Q: The target is a hemerythrin-like domain-containing protein from Planctomycetales.

Target sequence: MAIANTTSTVTVNAAFLKEIKDVNQDLWHIVAELREVTRNPYLVRSRRYQFVGMLEDLRDHLALHFALEEAYGYFDEPLKVDPRLSSRAKFLRSQHRELYLVACDLIDHAMQLHDGHNVRALARRLVAEYADFDTRLRRHEQAENELIQQEWDEDIGVGD

Starting minibinder: PLKFTVPKSELYELLQRIADMVVNEGITEDITITIISDDDGSEDEAKLLVRRTLRMLTLYVKQ

Predicted starting complex, target first:
Amino acid sequence: MAIANTTSTVTVNAAFLKEIKDVNQDLWHIVAELREVTRNPYLVRSRRYQFVGMLEDLRDHLALHFALEEAYGYFDEPLKVDPRLSSRAKFLRSQHRELYLVACDLIDHAMQLHDGHNVRALARRLVAEYADFDTRLRRHEQAENELIQQEWDEDIGVGD
Amino acid sequence: PLKFTVPKSELYELLQRIADMVVNEGITEDITITIISDDDGSEDEAKLLVRRTLRMLTLYVKQ
């Protein structure tokens, strides 16, 4: 007598998954370039137009990166099944807006470099502000990866 | 479209291969994975497995 099994079917949109990969790669490339420029406030001043353009690219790629995550359902379902995962997912989703607004503020502040007043002090401020954003983005992405891994471990590694 | 049928115990290795196909071989065809489970799965548990599989794939392609 054959034992009946249950089956689940997953359809993977490979083009969408590739877009998630490509946008993620581009985002971290921009982050790495911004880290290089912000190692020295002199570079922020001497490359002021490029620096603003890099921040605009950062904002645009960040928005697309977050939109792809949300469209793929990154934070759905955990909210209803496990209160601990649900709370973490909700917090992480709220950080998408917060990080986007910080990127917008960075652009607004960096545009002041074009005025030519107080550019040395402004450049030092921008280095500090970018470093804070960079740290917050890295922690956010790490926490997202940890949430996904923990959800997987609970589904596969915890006895049903 | 590409189709795979695997027991749940082999799903982890299959996802790594799929991520590699997407990232390194550049496939754009939809992929269908049929997952065979020995245990009694509710409809809700099956839906969660599907969602978790998709999320894990995004983790692999982002590495």

A: Every structure and binding outcome here is a computed prediction, with no measurement behind it.

Q: Binder residue L57, in helix 2, rests against the target's V12 and L17. What does L57V do?

A: It is predicted to diminish binding sharply, so the starting design remains the current lead. The variant cannot be placed reliably on the target. Valine may be too short to fill the hydrophobic space that leucine occupies.

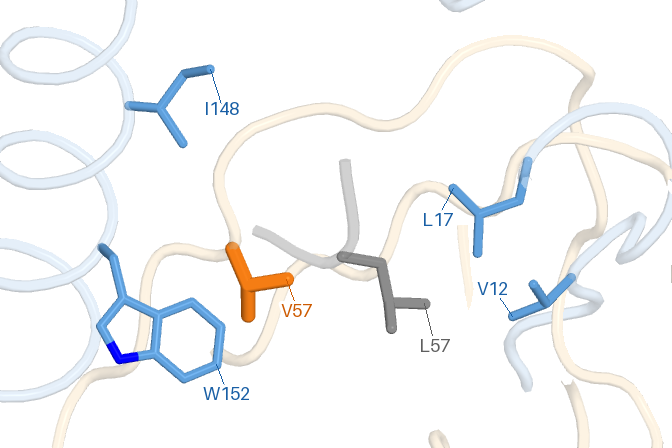
L57V overlaid on the earlier pose, with the old side chain gray, the new one orange, and target residues V12, L17, I148 and W152 blue. Here and below, any dashes link polar atoms that lie close in one sampled model; the discussion ignores those that don't recur across predictions.

Q: The binder's loop residue T28 grazes target A14 and A15. How does T28W fare?

A: It scores level with the current lead and is set aside. Tryptophan reaches target K18, but binder T58 loses contact with target Y74, so gains and losses may cancel.

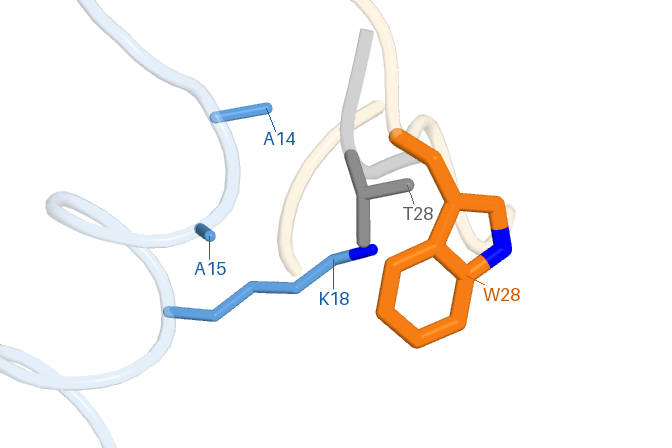
T28W with target residues A14, A15 and K18.

Q: In binder helix 2, T58 touches target Y72 and Y74 and hydrogen-bonds to the latter. What about T58I?

A: This variant is a better predicted binder and becomes the current lead. Isoleucine gives up Y74, keeps Y72 and reaches target I20, while binder Q63 gains a backbone hydrogen bond to target K21. Spanning I20 and Y72 seems worth more than threonine's hydrogen bond.

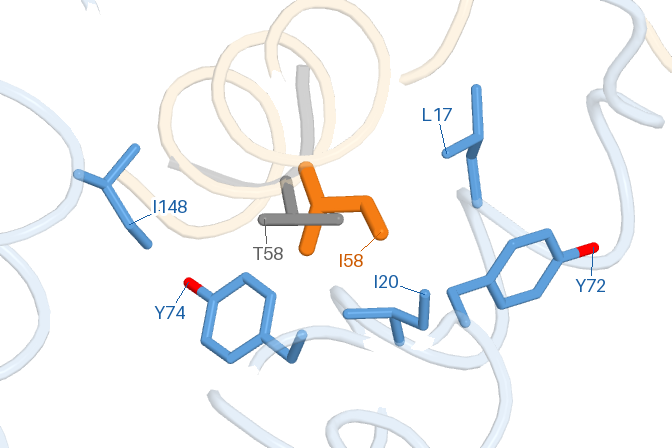
T58I among target residues I20, Y72 and Y74.

Q: On the same helix, L59 lies against target N145 and I148, and V61 against target L17 and K21. What comes of L59E+V61I?

A: The predicted effect is negative, and the pair is dropped. I61 keeps the same partners. E59 hydrogen-bonds to target Y74 but leaves N145 and sits near target E144. Repulsion between the two acids is a plausible cause, though neither mutation is tested alone.

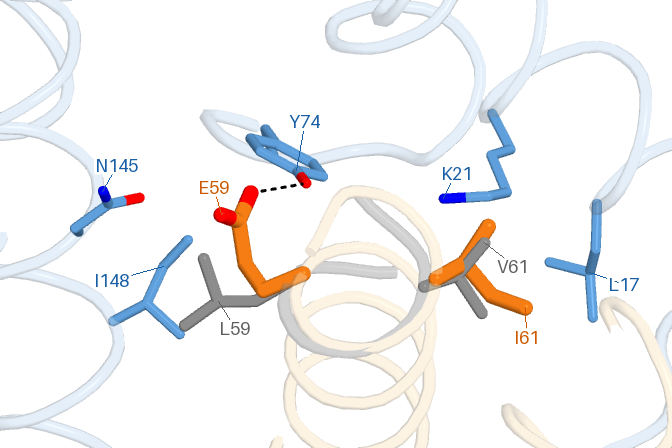
L59E+V61I with target residues L17, K21, Y74, N145 and I148.

Q: Binder L54 contacts target V12 and Y72. Its helix neighbor R55 touches target Y74 and I148, forms a salt bridge with E151, and hydrogen-bonds to the backbone of G73, Y74 and D76. And L54I+R55K?

A: Predicted binding is about the same, so the current lead stays. I54 touches target V10 and Y72, while K55 keeps the packing, the salt bridge and the Y74 bond. Preserving a hydrophobic residue and a positive charge apparently suffices.

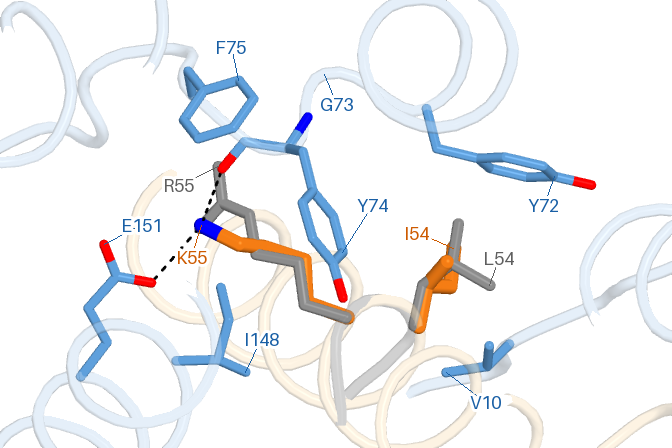
L54I+R55K beside target residues V10, Y72, Y74 and E151.

Q: At the end of binder helix 2, K62 touches target I20 and N24, bonds to N24 through its backbone, and forms salt bridges with E69 and E141. What happens with K62H?

A: It scores far below the current lead and is discarded. Histidine still touches I20 and N24 but loses the salt bridges and the hydrogen bond, and binder V61 and Q63 each lose a contact. The mostly uncharged ring may fit poorly and unsettle this end of the helix.

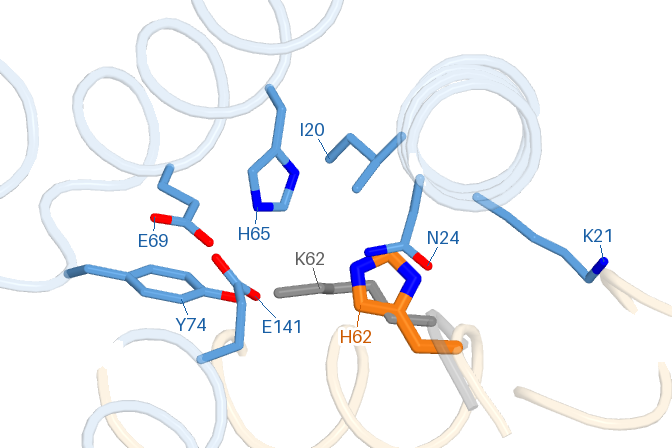
K62H with target residues I20, N24, E69 and E141.

Q: K8, in binder helix 1, leans on target I156. Does reversing its charge with K8E matter?

A: The predicted effect is neutral, and K8 stays. Glutamate only brushes I156, which suggests that this contact contributes little.

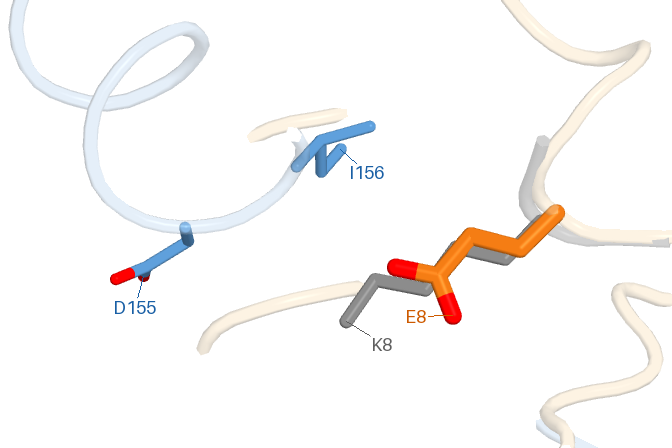
K8E near target residues D155 and I156.

Q: In binder helix 2, L54 meets target V12 and Y72, and M56 meets target I148, Q149 and W152. How does L54R+M56E compare?

A: It is a far poorer predicted binder and is not kept. No dependable bound arrangement emerges. Burying charges against largely hydrophobic patches is probably costly, but either mutation could be responsible.

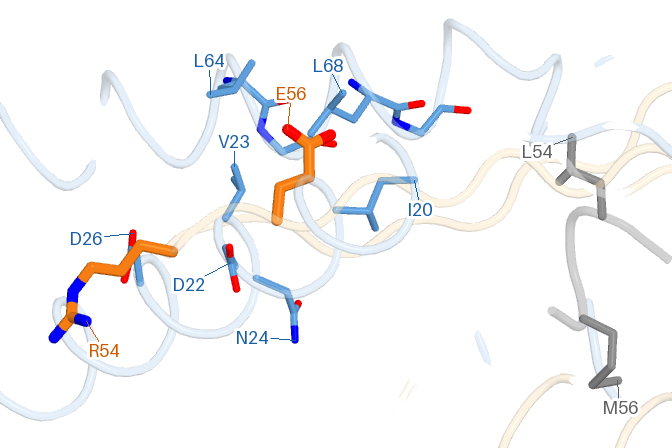
L54R+M56E overlaid on the earlier pose, with target residues including I20, N24, H65 and E69.

Q: V23, in binder helix 1, touches target K21. What if it changes along with that same methionine, in V23P+M56L?

A: The variant scores about even, leaving the current lead in place. P23 touches target K18 and K21, and L56 retains target I148 and W152, although binder Y12 and L15 slip off W152. Leucine seems an adequate hydrophobic substitute in this pairing.

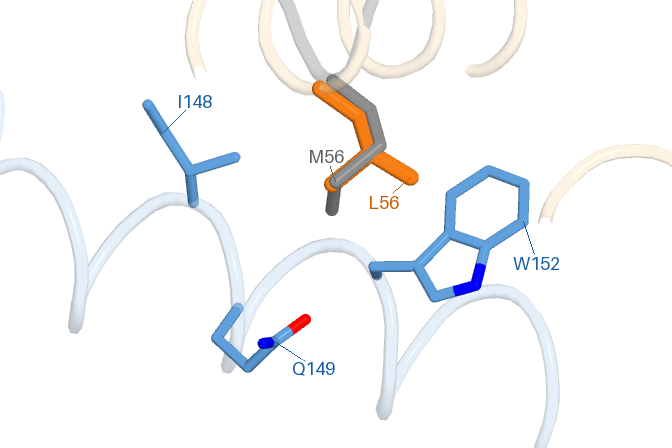
M56L with target residues I148, Q149 and W152.

Q: The binder's loop residue D39 has only glancing contact with target A4 and T6. What does D39E bring?

A: Predicted binding hardly moves, and the mutation is left behind. E39 makes a backbone hydrogen bond to T6, but aspartate does so in the starting design too, so the longer side chain probably adds little.

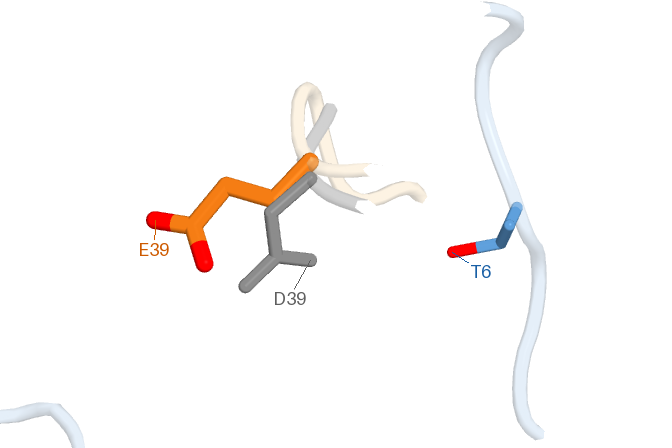
D39E beside target residue T6.

Q: D44, in binder helix 2, has no consistent contact with the target. What about D44F?

A: This variant is predicted to bind much more weakly and is rejected. Its position on the target is uncertain, and contacts do not explain the result. Aspartate might help stabilize the binder's own helix.

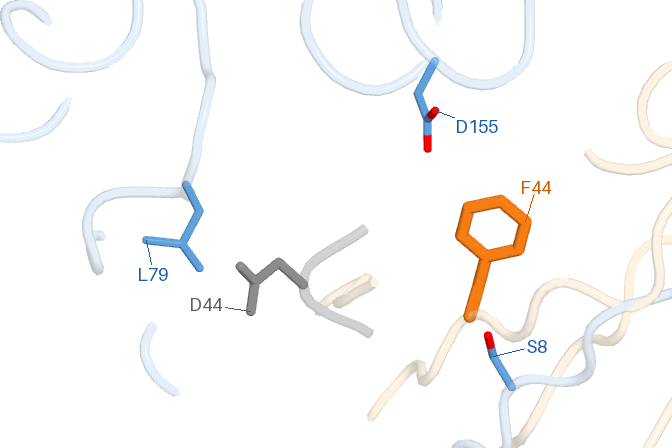
D44F overlaid on the earlier pose, with target residues S8, L79 and D155.

Q: I31, in binder strand 2, pairs its backbone with target V12 and touches A14, while binder L54 sits against target V12 and Y72. How does I31K+L54E do?

A: The predicted effect is strongly negative, so neither is kept. No trustworthy complex is modelled. Both variants with a charge at 54 fare badly, suggesting a need for hydrophobic packing there, although each carries a second mutation.

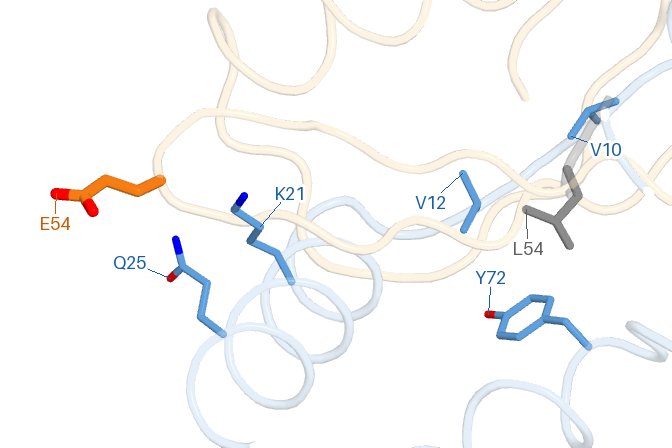
L54E overlaid on the earlier pose, with target residues including V10, V12 and Y72.

Q: The binder's C-terminal Q63 makes a backbone hydrogen bond to target K21. What follows from Q63D?

A: It scores below the current lead, so glutamine stays. Aspartate finds no lasting partner, binder V61 leaves target K21, and binder K62 loses its bond to target N24. The tail seems to loosen despite an acid that could in principle attract K21.

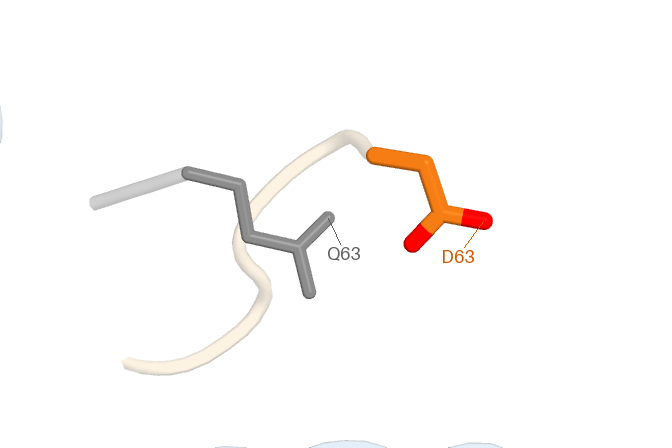
Q63D with the old binder overlaid on the new pose and no target residue close enough to draw.

Q: T32, in binder strand 2, skims target T9, V10 and T11, and binder K62 still pairs with target E69 and E141. What does T32N+K62I do?

A: Predicted binding is essentially unchanged, and the current lead holds. N32 hydrogen-bonds to T11, while I62 keeps target I20 and N24 without any salt bridge. Either N32 compensates, or lost charge alone does not explain the K62H result.

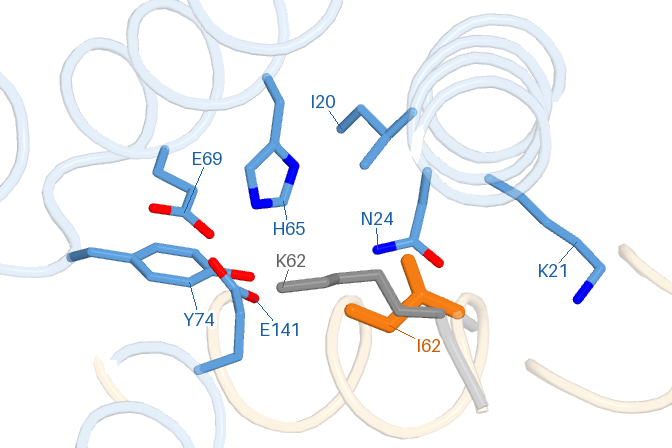
K62I with target residues I20, N24, E69 and E141.

Q: L49, in binder helix 2, lightly contacts target S8, D155 and I156. And L49Y?

A: It is predicted to diminish binding greatly and is dropped. Tyrosine settles against D155 and binder T32 gains a hydrogen bond to target T11, so the contacts offer no clear explanation. The ring may be too bulky here.

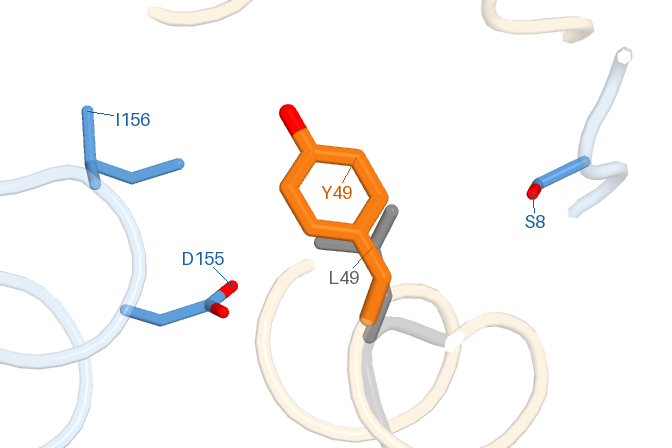
L49Y among target residues S8, D155 and I156.

Q: The binder's strand residue I33 pairs backbones with target V10. Its helix 2 residue R52 touches target E151 and forms a salt bridge with D155. How does I33S+R52K fare?

A: It is a much poorer predicted binder and goes no further. Both positions keep those contacts, but binder I27, E29 and D30 lose theirs with target N13 and A14. Serine may support the strand less well, though its effect cannot be separated from that of R52K.

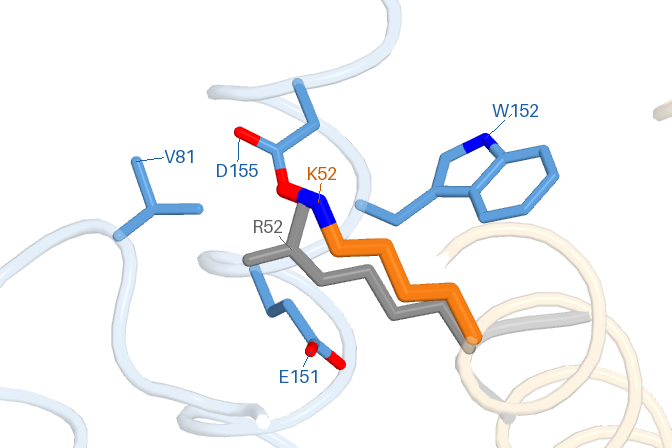
R52K with target residues V81, E151, W152 and D155.

Q: Back at binder K8, which rests on target I156, what does K8V change?

A: It scores roughly the same and is not adopted. Valine scarcely reaches I156, and binder E45 gains a salt bridge with target K80. Together with K8E, this suggests a tolerant position.

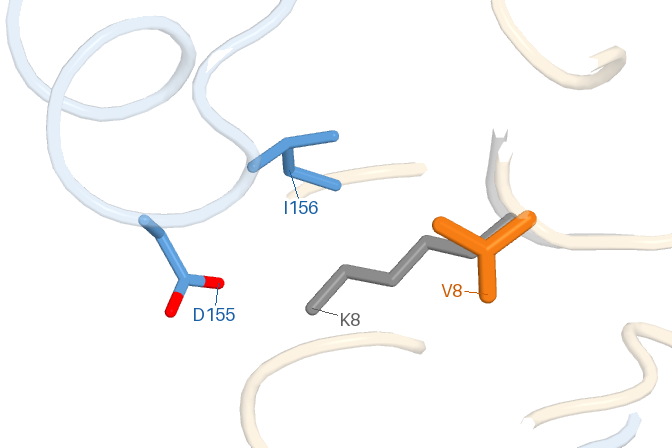
K8V near target residues D155 and I156.

Q: Y12, in binder helix 1, lies on target W152, and binder I58 spans target I20 and Y72. What about Y12K+I58E?

A: The pair is predicted to boost binding, and this variant becomes the current lead. Both new residues keep those partners, probably through the carbon stems of their side chains. Binder L48 gains target D155 and binder R52 gains target I156, while binder R55 loses its bonds to the target backbone at G73, Y74 and D76. Neither mutation can be credited alone, but reach may matter more than hydrophobicity at 58.

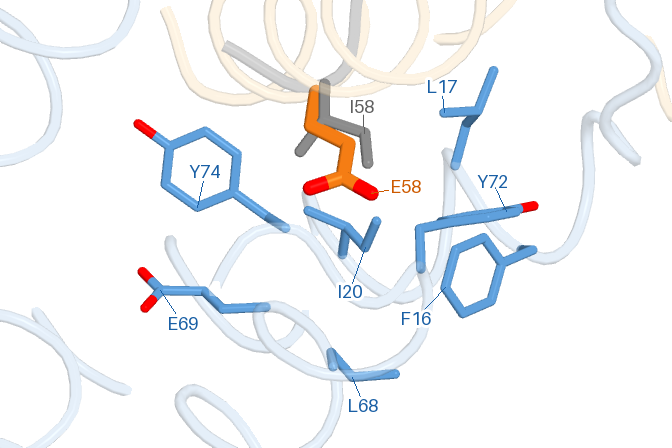
I58E among target residues I20, E69, Y72 and Y74.

Q: Which design comes out best overall?

A: The one carrying Y12K+T58E relative to the start. It is predicted to bind far more tightly than the starting design, and its interface is modelled with confidence.

Final sequence: PLKFTVPKSELKELLQRIADMVVNEGITEDITITIISDDDGSEDEAKLLVRRTLRMLELYVKQ

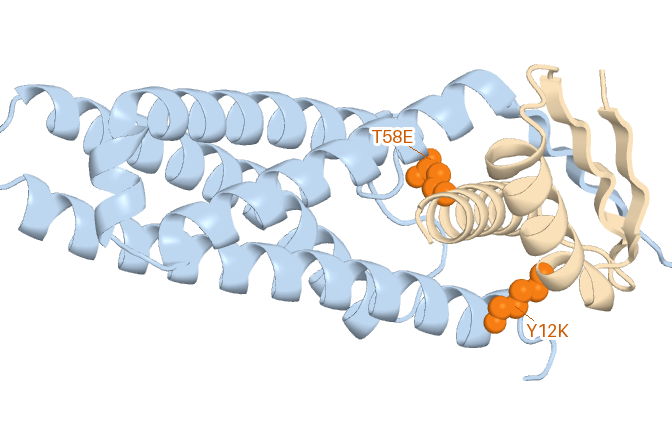
The final complex, with the target pale blue, the binder pale orange, and the side chains from Y12K+T58E as orange spheres.

Q: What does this target want from a binder?

A: The predictions favor a binder strand whose I31, I33, I35 and S37 pair backbones with target V12, V10, S8 and T6. Alongside it, helix 2 supplies hydrophobic packing: leucine or isoleucine at 54 against target V10 and Y72, methionine or leucine at 56 against target I148 and W152, and leucines at 57 and 59 against target L17 and I148, respectively. Helix 1 also covers W152.

They favor a side chain at binder position 58 that reaches target I20 and Y72, with glutamate doing best when accompanied by K12. Positive residues at binder positions 52, 55 and 62 suit the nearby target acids, although isoleucine at 62 is tolerated alongside T32N.

On the binder, the predictions argue against shortening L57, placing aromatic rings at 44 or 49, and using histidine at 62 or aspartate at 63. Charges at 31, 54, 56 or 59 and serine at 33 also look unfavorable, though that evidence comes only from paired mutations.